# Binding the helical, basic face of holo-[acyl-carrier-protein] synthase

The surface this binder covers is mostly helical and carries a good deal of positive charge. Arginines and lysines ring a greasy groove between helices, and to one side lies a short strand edge with hydrophobic side chains and a flexible loop next to it. The target is bacterial holo-[acyl-carrier-protein] synthase, the enzyme that attaches the phosphopantetheine arm to acyl carrier protein. The binder is a 94-residue helical miniprotein.

Structures and outcomes alike are computed, not measured: each effect comes from comparing how a structure prediction model rates the interfaces.

Target sequence: MIIGIGTDLCNIDRITTILGKKESGRFIKRLFSCEEIEASSAFSMTKAAFFAKRFAAKEAFVKALGTGFRHSISFQDISISNDSLGAPKVNISGKAALLLEEKKPPRHTLSIHLSLSDDHPWALAFVVIEACPE

Starting binder: GEELVKALKKLIDDIDSDDDLESFAEKVKEYIDEIDADELQGLASYVYKKFGDEDEELANKIIKILLKSIFLDEDDDDEEFIDSVFDVMFSSFQ

Structure prediction before any mutation:
Amino acid sequence: MIIGIGTDLCNIDRITTILGKKESGRFIKRLFSCEEIEASSAFSMTKAAFFAKRFAAKEAFVKALGTGFRHSISFQDISISNDSLGAPKVNISGKAALLLEEKKPPRHTLSIHLSLSDDHPWALAFVVIEACPE
Amino acid sequence: GEELVKALKKLIDDIDSDDDLESFAEKVKEYIDEIDADELQGLASYVYKKFGDEDEELANKIIKILLKSIFLDEDDDDEEFIDSVFDVMFSSFQ
Repeated sequence: MIIGIGTDLCNIDRITTILGKKESGRFIKRLFSCEEIEASSAFSMTKAAFFAKRFAAKEAFVKALGTGFRHSISFQDISISNDSLGAPKVNISGKAALLLEEKKPPRHTLSIHLSLSDDHPWALAFVVIEACPE
Repeated sequence: GEELVKALKKLIDDIDSDDDLESFAEKVKEYIDEIDADELQGLASYVYKKFGDEDEELANKIIKILLKSIFLDEDDDDEEFIDSVFDVMFSSFQ
């Protein structure tokens, strides 16, 4: 059964502006994991879209979790990676992982589904949290 | 964390109009090294709950002061950077 759905749009042009400023490193380091930052080097021509999609994914996940801004979830608790086939995956740790576990029904397994897309200037993320009987 | 959020909410409660913003900005500097970007989302929700329906412009100014304290050095005043961060992080609050 679906226990949460979230979507978010992020304006890539705003990320482009941020990346062009001397303060960009402070913004990036506070909102993205070391793993995400390292992975961005493979996207030198599309780095703004890379970060915009991952920011949208973090926001979409928080919306799907249903906690909103009241539970002090860290942006770094939510890290987006790609598997060996290139599919995006959500990696959850810290406070976000604890809150996700509290939402899990007994004798269920949770699955987090993520879809990313972009059509300039928009990056889109769509998250579904699914609970399946064991 | 929770002590910091309580202190900042108390400062926000003292704001009635634009005239209070300079005093608020000075007081926020006392917490500049302690504010995390993650705590900002909860503070923004509080600001919009208090001011958003009646004075959205004041709410936006309060949030931009918090963003400056988190992302800019003390001497910097890059409004384009702050406006871009604001749009990325808080466009969904509308």

In the starting model, binder helix 3 sits over the target's strand edge, around I73, S74 and F75. The end of helix 4 lies along the target's R26, F27 and R30. An acidic loop faces K21, K22 and R26, and helix 5 fills the groove lined by R14, I15, I18 and F55. The starting binder is the first current lead.

## Helix 3 over the strand edge

The first step combines D38N/Q41R/S92D/F93L. On the binder, D38 sits against the target's I73 and S74 and hydrogen-bonds to S74 and to the backbone of F75. Q41 rests on F69 and F75, while S92 and F93 have no lasting contact. The D38N/Q41R/S92D/F93L variant is predicted to show binding on par with the current lead, so the starting design stays. N38 keeps the same neighborhood, and R41 gains a salt bridge with the target's E59. D92 comes near the target's D8, a like charge, which may offset that gain.

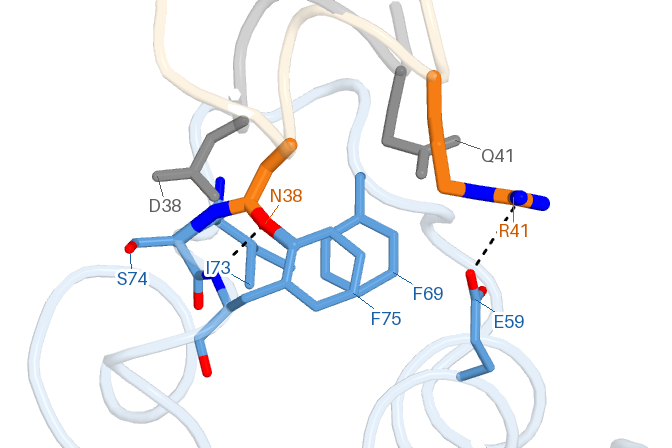
Close-up of D38N and Q41R, with the old side chains gray, the new ones orange and the target's E59, F69, I73, S74 and F75 blue. Here and below, any dashes link polar atoms that lie close in one sampled model; the text goes by what most predictions agree on, which may be fewer bonds.

The next step, again from the starting design, is K6D/D36E/A37L/D38W. K6 and D36 make no steady contact, A37 only grazes the target's R30, L31 and F75, and D38 has the polar contacts just described. The predicted binding call for K6D/D36E/A37L/D38W against the target is a gain, and all four replacements carry forward in the new current lead. W38 now covers K58, E59, V62, R70, I73, S74, F75 and I78 and hydrogen-bonds to E59. L37 settles against R30, L31 and F75, and E36 reaches S72 and S74. The likely reason is that larger nonpolar side chains cover the hydrophobic strand edge better, though the four are not separated.

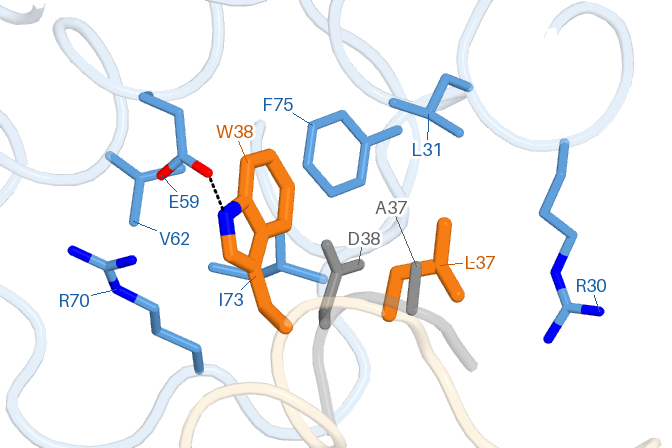
Close-up of D38W and A37L, the old binder laid onto the new pose, with the target's R30, L31, E59, V62, R70, I73 and F75.

## Position 39 beside the target's loop

E39D/L72P comes next. The binder's E39 leans on the target's H71; L72 touches E23, and its backbone hydrogen-bonds to R26. Incorporating E39D/L72P is predicted to reduce affinity by a large margin, and the current lead stays. D39 trades H71 for S72, with hydrogen bonds to that residue's side chain and backbone, while P72 only brushes R26. Proline stiffens a backbone, so it may disturb the binder's loop, but the pair is not separated.

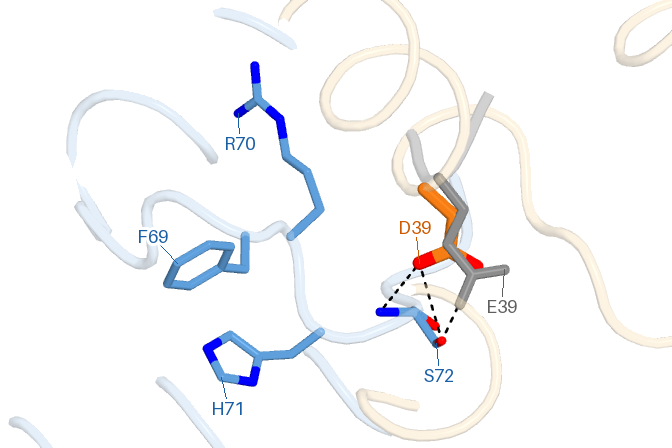
Close-up of E39D, with the target's F69, R70, H71 and S72.

E39F/D87M revisits the same position and adds one on helix 5, where D87 lies against the target's R14 and forms a salt bridge with it. Under E39F/D87M, predicted affinity for the target goes down, and the current lead is unchanged. F39 meets H71 only lightly. M87 still lies along R14 but carries no charge to pair with it, and that lost pairing is a plausible cause.

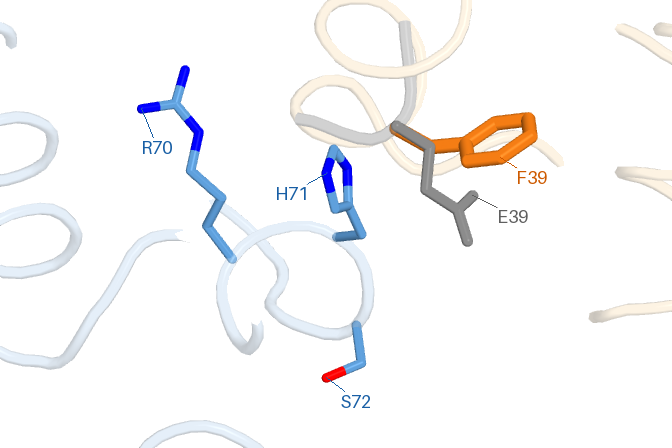
Close-up of E39F, with the target's R70, H71 and S72.

## Arginine ridge, groove and lysine corner

Q41E/F71E changes two helices at once. In the current lead, Q41 hydrogen-bonds to the target's E59, and F71 lies across R26, F27 and R30. So, the Q41E/F71E variant versus the current lead: the variant is predicted to bind far weaker, and it is dropped. E41 puts a negative charge near E59. E71 keeps only a backbone hydrogen bond to R26, so the loss of aromatic cover probably contributes.

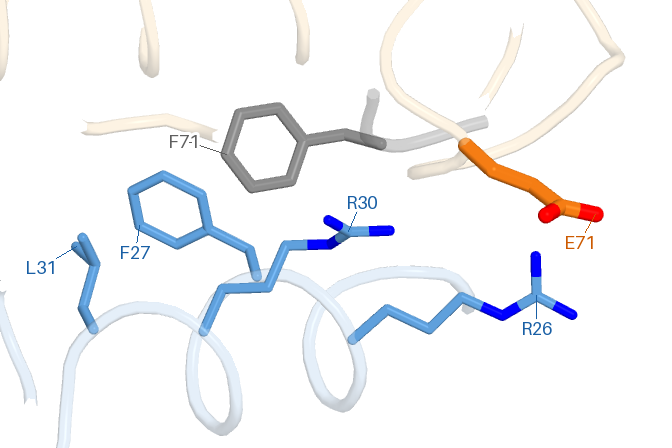
Close-up of F71E, with the target's R26, F27, R30 and L31.

E39Y/E80D/S84L/V88M works mainly along helix 5. There E80 touches the target's T17 and pairs with K21, S84 nestles against R14, T17 and I18, and V88 meets R14, I15 and F55. At position 39, E39 rests on H71. The E39Y/E80D/S84L/V88M variant is predicted to bind much more weakly than the current lead, which stays. Y39 still meets H71, L84 reaches T17, I18 and K21, and M88 reaches I15, F27 and F55. D80, however, only skims K21; its shorter side chain may explain the missing salt bridge and part of the loss.

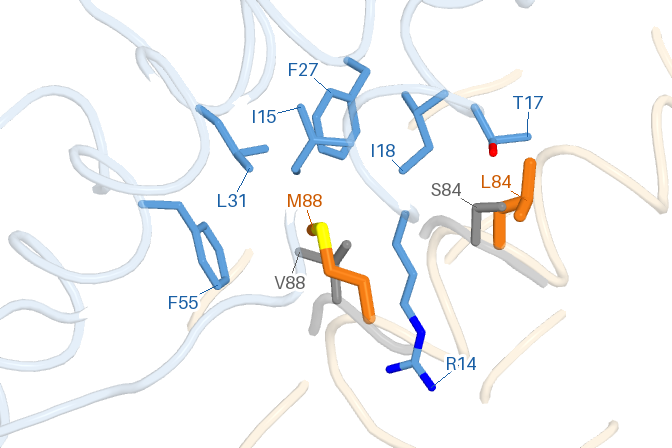
Close-up of V88M and S84L, with the target's R14, I15, T17, I18, F27, L31 and F55.

E36Q/F81K follows. E36 touches the target's S72 and S74, and F81 fills a spot between I18, K21, E23 and F27. The predicted binding call for E36Q/F81K against the target is a loss, so the current lead holds. The binder shifts, Q36 keeps a faint contact with S74, and K81 reaches only T17. A charged lysine is a poor stand-in for an aromatic ring here, particularly near the target's own K21.

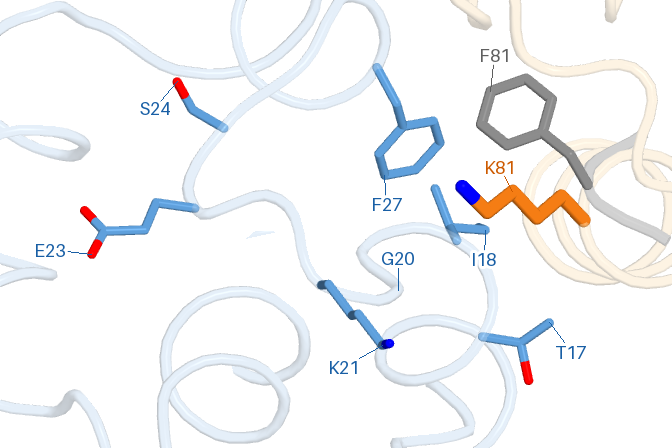
Close-up of F81K, with the target's T17, I18, G20, K21, E23, S24 and F27.

## Both ends of the interface at once

L37S/Q41M/D76E/E80W spans both ends. L37 covers the target's R30, L31 and F75, Q41 bonds to E59, D76 pairs with K22, and E80 pairs with K21. Incorporating L37S/Q41M/D76E/E80W is predicted to reduce affinity strongly, and the current lead stays. The binder adopts a different pose: S37 hydrogen-bonds to E59, M41 has no steady contact, E76 pairs with R30, and W80 lies against K21, E23 and F27. Small, polar S37 gives up nonpolar cover, a possible cause, but the changed pose blurs any finer reading.

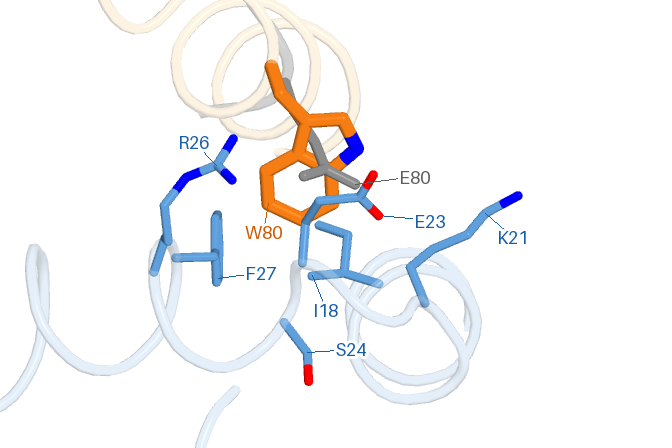
Close-up of E80W, the old binder laid onto the new pose, with the target's I18, K21, E23, S24, R26 and F27.

I32Y/W38L/F71W/L72Q tests other side chains at three contact positions; I32 itself has no steady contact. W38, F71 and L72 start with the contacts already described. Under I32Y/W38L/F71W/L72Q, predicted affinity for the target goes down, and nothing carries forward. W71 keeps R26, F27 and R30, but L38 covers only V62, I73 and F75, and Q72 just brushes R26. Leucine is smaller than tryptophan, so reduced cover at position 38 is a reasonable suspect.

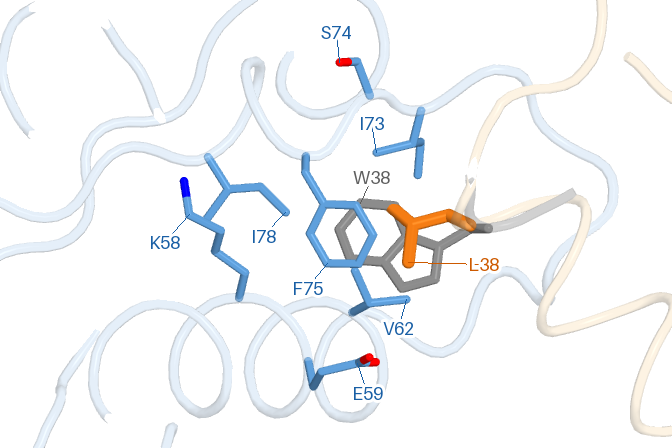
Close-up of W38L, with the target's K58, E59, V62, I73, S74, F75 and I78.

## The groove under helix 5 and the acidic loop

I35W/V88R changes the loop before helix 3 and the middle of helix 5. I35 gives a backbone hydrogen bond to the target's R30, and V88 sits against R14, I15 and F55. So, the I35W/V88R variant versus the current lead: the variant is predicted to bind far weaker, and it is set aside. The model is not sure where this variant docks, so its contacts cannot be read. An arginine facing R14 would set like charges together, which may be part of the problem.

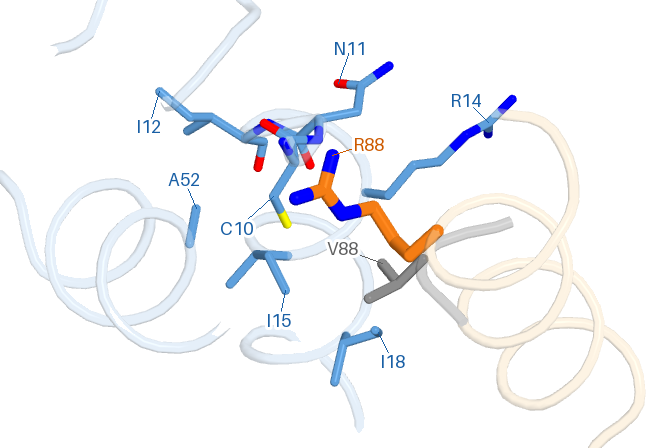
Close-up of V88R, the variant laid onto the earlier design's pose, with the target's C10, N11, I12, R14, I15, I18 and A52.

E36Q/Q41R/S69G/D78N is next. E36 and Q41 have the contacts given above, S69 makes no steady contact, and D78 forms a salt bridge with the target's K21 and lies near E23. The E36Q/Q41R/S69G/D78N variant is predicted to bind more weakly than the current lead, which stays. Q36 keeps S74, and R41 pairs with E59 and meets F69. N78 hydrogen-bonds to E23 but is uncharged, and losing the pairing with K21 may cost more than R41 brings.

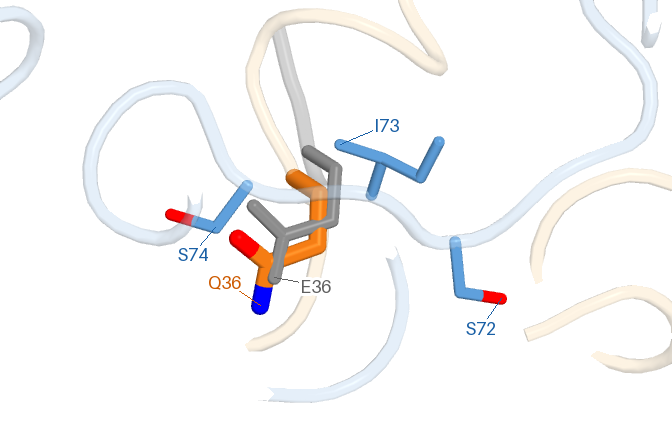
Close-up of E36Q, with the target's S72, I73 and S74.

## The end of helix 4 on the arginine ridge

E36R/I70K/F71L/F93Y concentrates on helix 4. I70 lightly meets the target's R26 and R30, F71 covers R26, F27 and R30, E36 touches S72 and S74, and F93 has no steady contact. The predicted binding call for E36R/I70K/F71L/F93Y against the target is a large loss, and the current lead stays. R36 scarcely reaches S74, L71 retains only R26, and Y93 adds nothing. K70 sits against R30, where two positive charges likely repel.

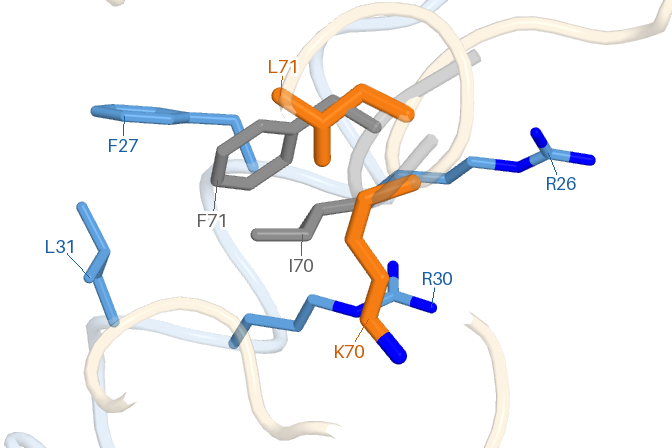
Close-up of F71L and I70K, with the target's R26, F27, R30 and L31.

L37F/F71E/E80I/F81Y swaps ring for ring at 81, enlarges 37, and alters the charge at 71 and 80. The old residues have the contacts given earlier. Incorporating L37F/F71E/E80I/F81Y is predicted to reduce affinity, so the current lead is kept. F37 holds its neighbors and adds F27, Y81 hydrogen-bonds to the backbone of E23, and E71 pairs with R30. I80 touches K21 without a charge to pair with it, one likely weakness among several changes.

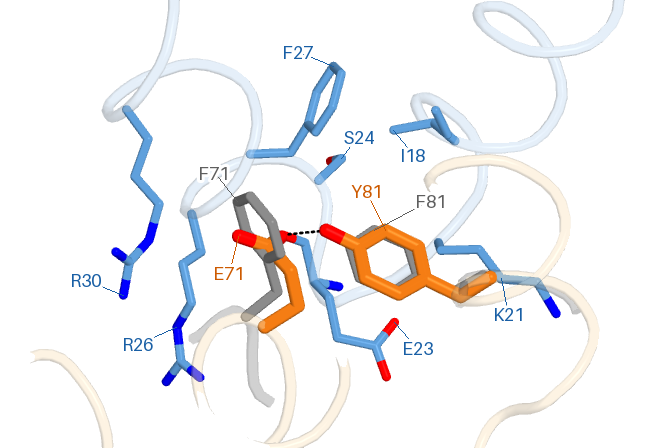
Close-up of F81Y and F71E, with the target's I18, K21, E23, S24, R26, F27 and R30.

F71I/L72E changes two neighbors, F71 on the arginine ridge and L72 against the target's E23. Under F71I/L72E, predicted affinity for the target goes down sharply, and the current lead stands. I71 keeps R26 and F27 but loses R30. E72 brings a negative charge up to E23, and that repulsion is a likely contributor.

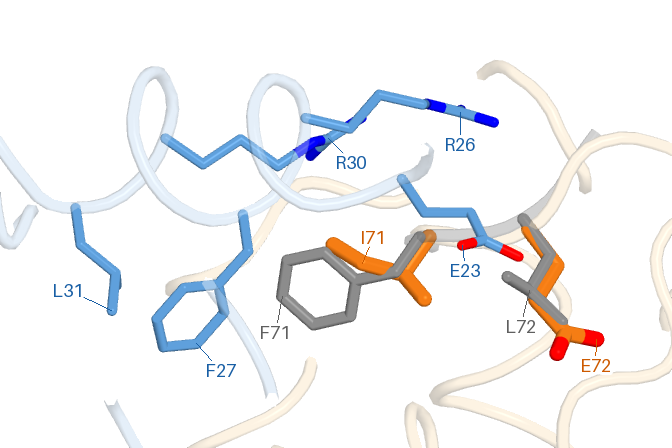
Close-up of F71I and L72E, with the target's E23, R26, F27, R30 and L31.

## Position 38 and its charged surroundings

W38F/D76E pairs helix 3 with the acidic loop. W38 spans the strand edge and bonds to the target's E59; D76 pairs with K22 and lies near E23. So, the W38F/D76E variant versus the current lead: the variant is predicted to bind tighter, and both replacements carry forward in the new current lead. F38 keeps K58, V62, I73, S74, F75 and I78 but drops E59 and R70, while E76 now pairs with R26. The ring's nonpolar cover seems to matter more than the bond to E59, though E76 may deserve some of the credit.

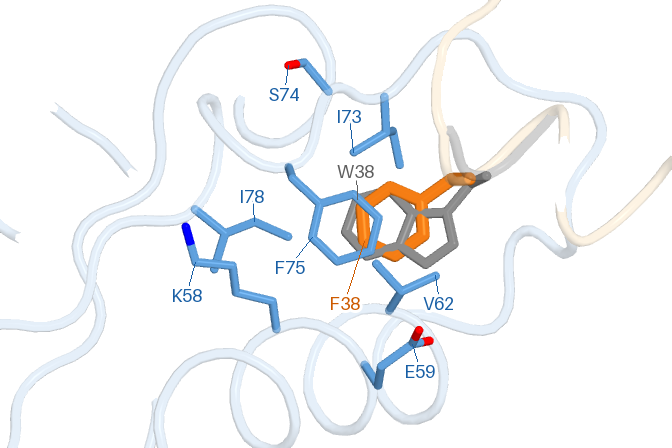
Close-up of W38F, with the target's K58, E59, V62, I73, S74, F75 and I78.

F38Q/F71Q/D78E/D87Y starts from that design. F38 and F71 cover their hydrophobic neighbors, D78 pairs with the target's K21, and D87 pairs with R14. The F38Q/F71Q/D78E/D87Y variant is predicted to bind far more weakly than the current lead, which stays. Q38 keeps I73, S74 and F75 and meets F69, but loses K58, V62 and I78. Q71 has only its backbone bond to R26, E78 still pairs with K21, and Y87 touches R14 without a salt bridge. Polar side chains in place of two aromatic rings are a likely cause.

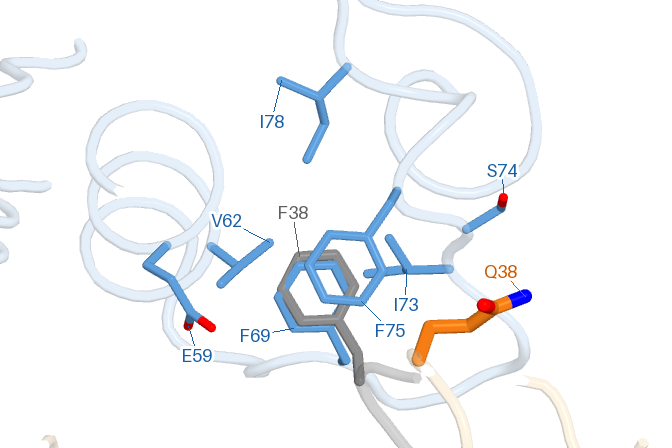
Close-up of F38Q, with the target's E59, V62, F69, I73, S74, F75 and I78.

E36Y/Q41R/L72K/D87E follows. E36 now touches the target's S72, I73 and S74 and hydrogen-bonds to S74; Q41 bonds to E59 and meets F69. L72 rests on E23, and D87 pairs with R14. The predicted binding call for E36Y/Q41R/L72K/D87E against the target is a large loss, and the current lead stays. R41 pairs with E59, but Y36 has no steady contact, K72 only grazes R26, and E87 touches R14 without a salt bridge. Lost contacts at position 36 may weigh heavily, but the four changes are not separated.

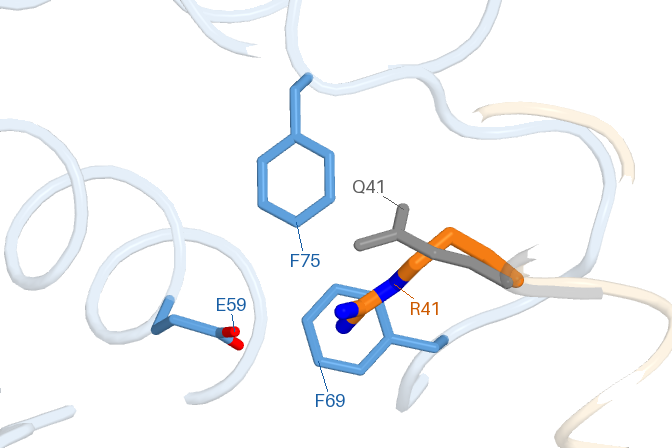
Close-up of Q41R, the old binder laid onto the new pose, with the target's E59, F69 and F75.

G1P/F38W/D73E/D78T returns tryptophan to position 38. G1 lightly meets the target's S72, F38 covers the strand edge, D73 pairs with R26, and D78 pairs with K21. Incorporating G1P/F38W/D73E/D78T is predicted to reduce affinity greatly, so the current lead is retained. W38 keeps F38's neighbors and regains the bond to E59. P1 has no steady contact, E73 only brushes R26, and T78 only brushes E23. The loss of two salt bridges is the plainest candidate.

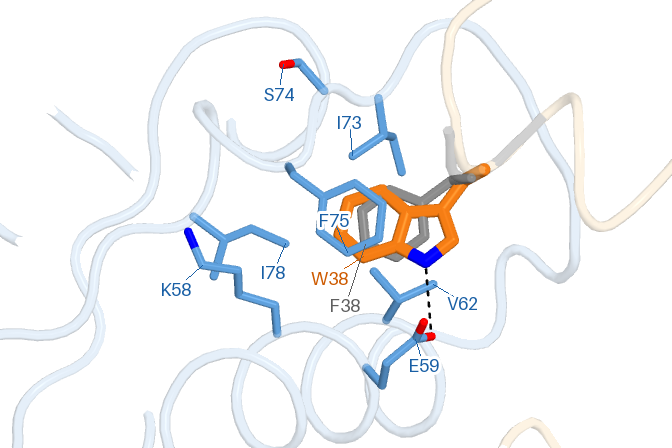
Close-up of F38W, with the target's K58, E59, V62, I73, S74, F75 and I78.

## The overall best design

The overall best is the W38F/D76E design. Relative to the starting binder it carries K6D, D36E, A37L, D38F and D76E, and it is predicted to bind better than that start.

Final binder: GEELVDALKKLIDDIDSDDDLESFAEKVKEYIDEIELFELQGLASYVYKKFGDEDEELANKIIKILLKSIFLDEDEDDEEFIDSVFDVMFSSFQ

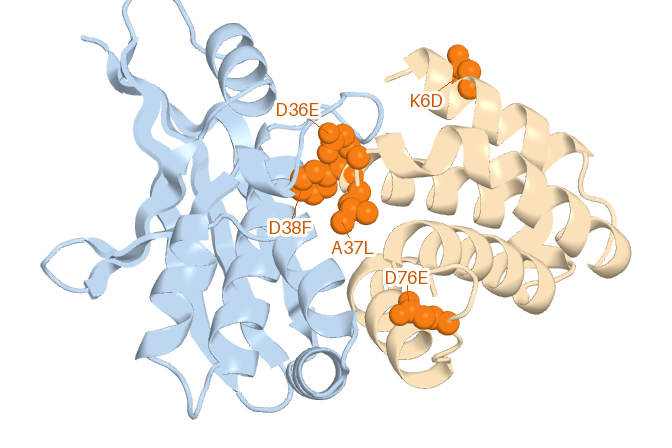
The whole final complex, target pale blue and binder pale orange, with the side chains that differ from the start as orange spheres.

## What this target wants from a binder

Every step changes several residues, so these lessons are what the predictions favor, not isolated effects.

Over the target's strand edge, the predictions favor a large aromatic at binder position 38, with leucine at 37 beside it. Phenylalanine at 38 is in the best design and tryptophan in the lead before it; leucine and glutamine appear only in variants predicted to be worse. At 36, glutamate does best in the company tried, against glutamine, arginine and tyrosine. Position 41 faces the target's E59: glutamine is the safe choice, arginine can pair there and was predicted neutral in one combination, and glutamate invites repulsion.

On the arginine ridge, phenylalanine at 71 is the side chain to keep. Every substitute tried, even tryptophan, came in a variant with a predicted loss. Leucine at 72 has a similar record, and a negative charge there faces E23.

Around the basic residues, the predictions favor acids of fitting length: aspartate at 73, 78 and 87 and glutamate at 80, pairing with R26, K21, R14 and K21. Glutamate at 76 belongs to the best design but also to one variant with a large predicted loss, so its own value is open. In the groove, phenylalanine at 81, serine at 84 and valine at 88 remain the best supported.

Above all, the predictions favor avoiding added positive charge beside the target's arginines and lysines, and not trading the central aromatics for polar side chains. An extra hydrogen bond or salt bridge does not reliably make up for lost nonpolar cover.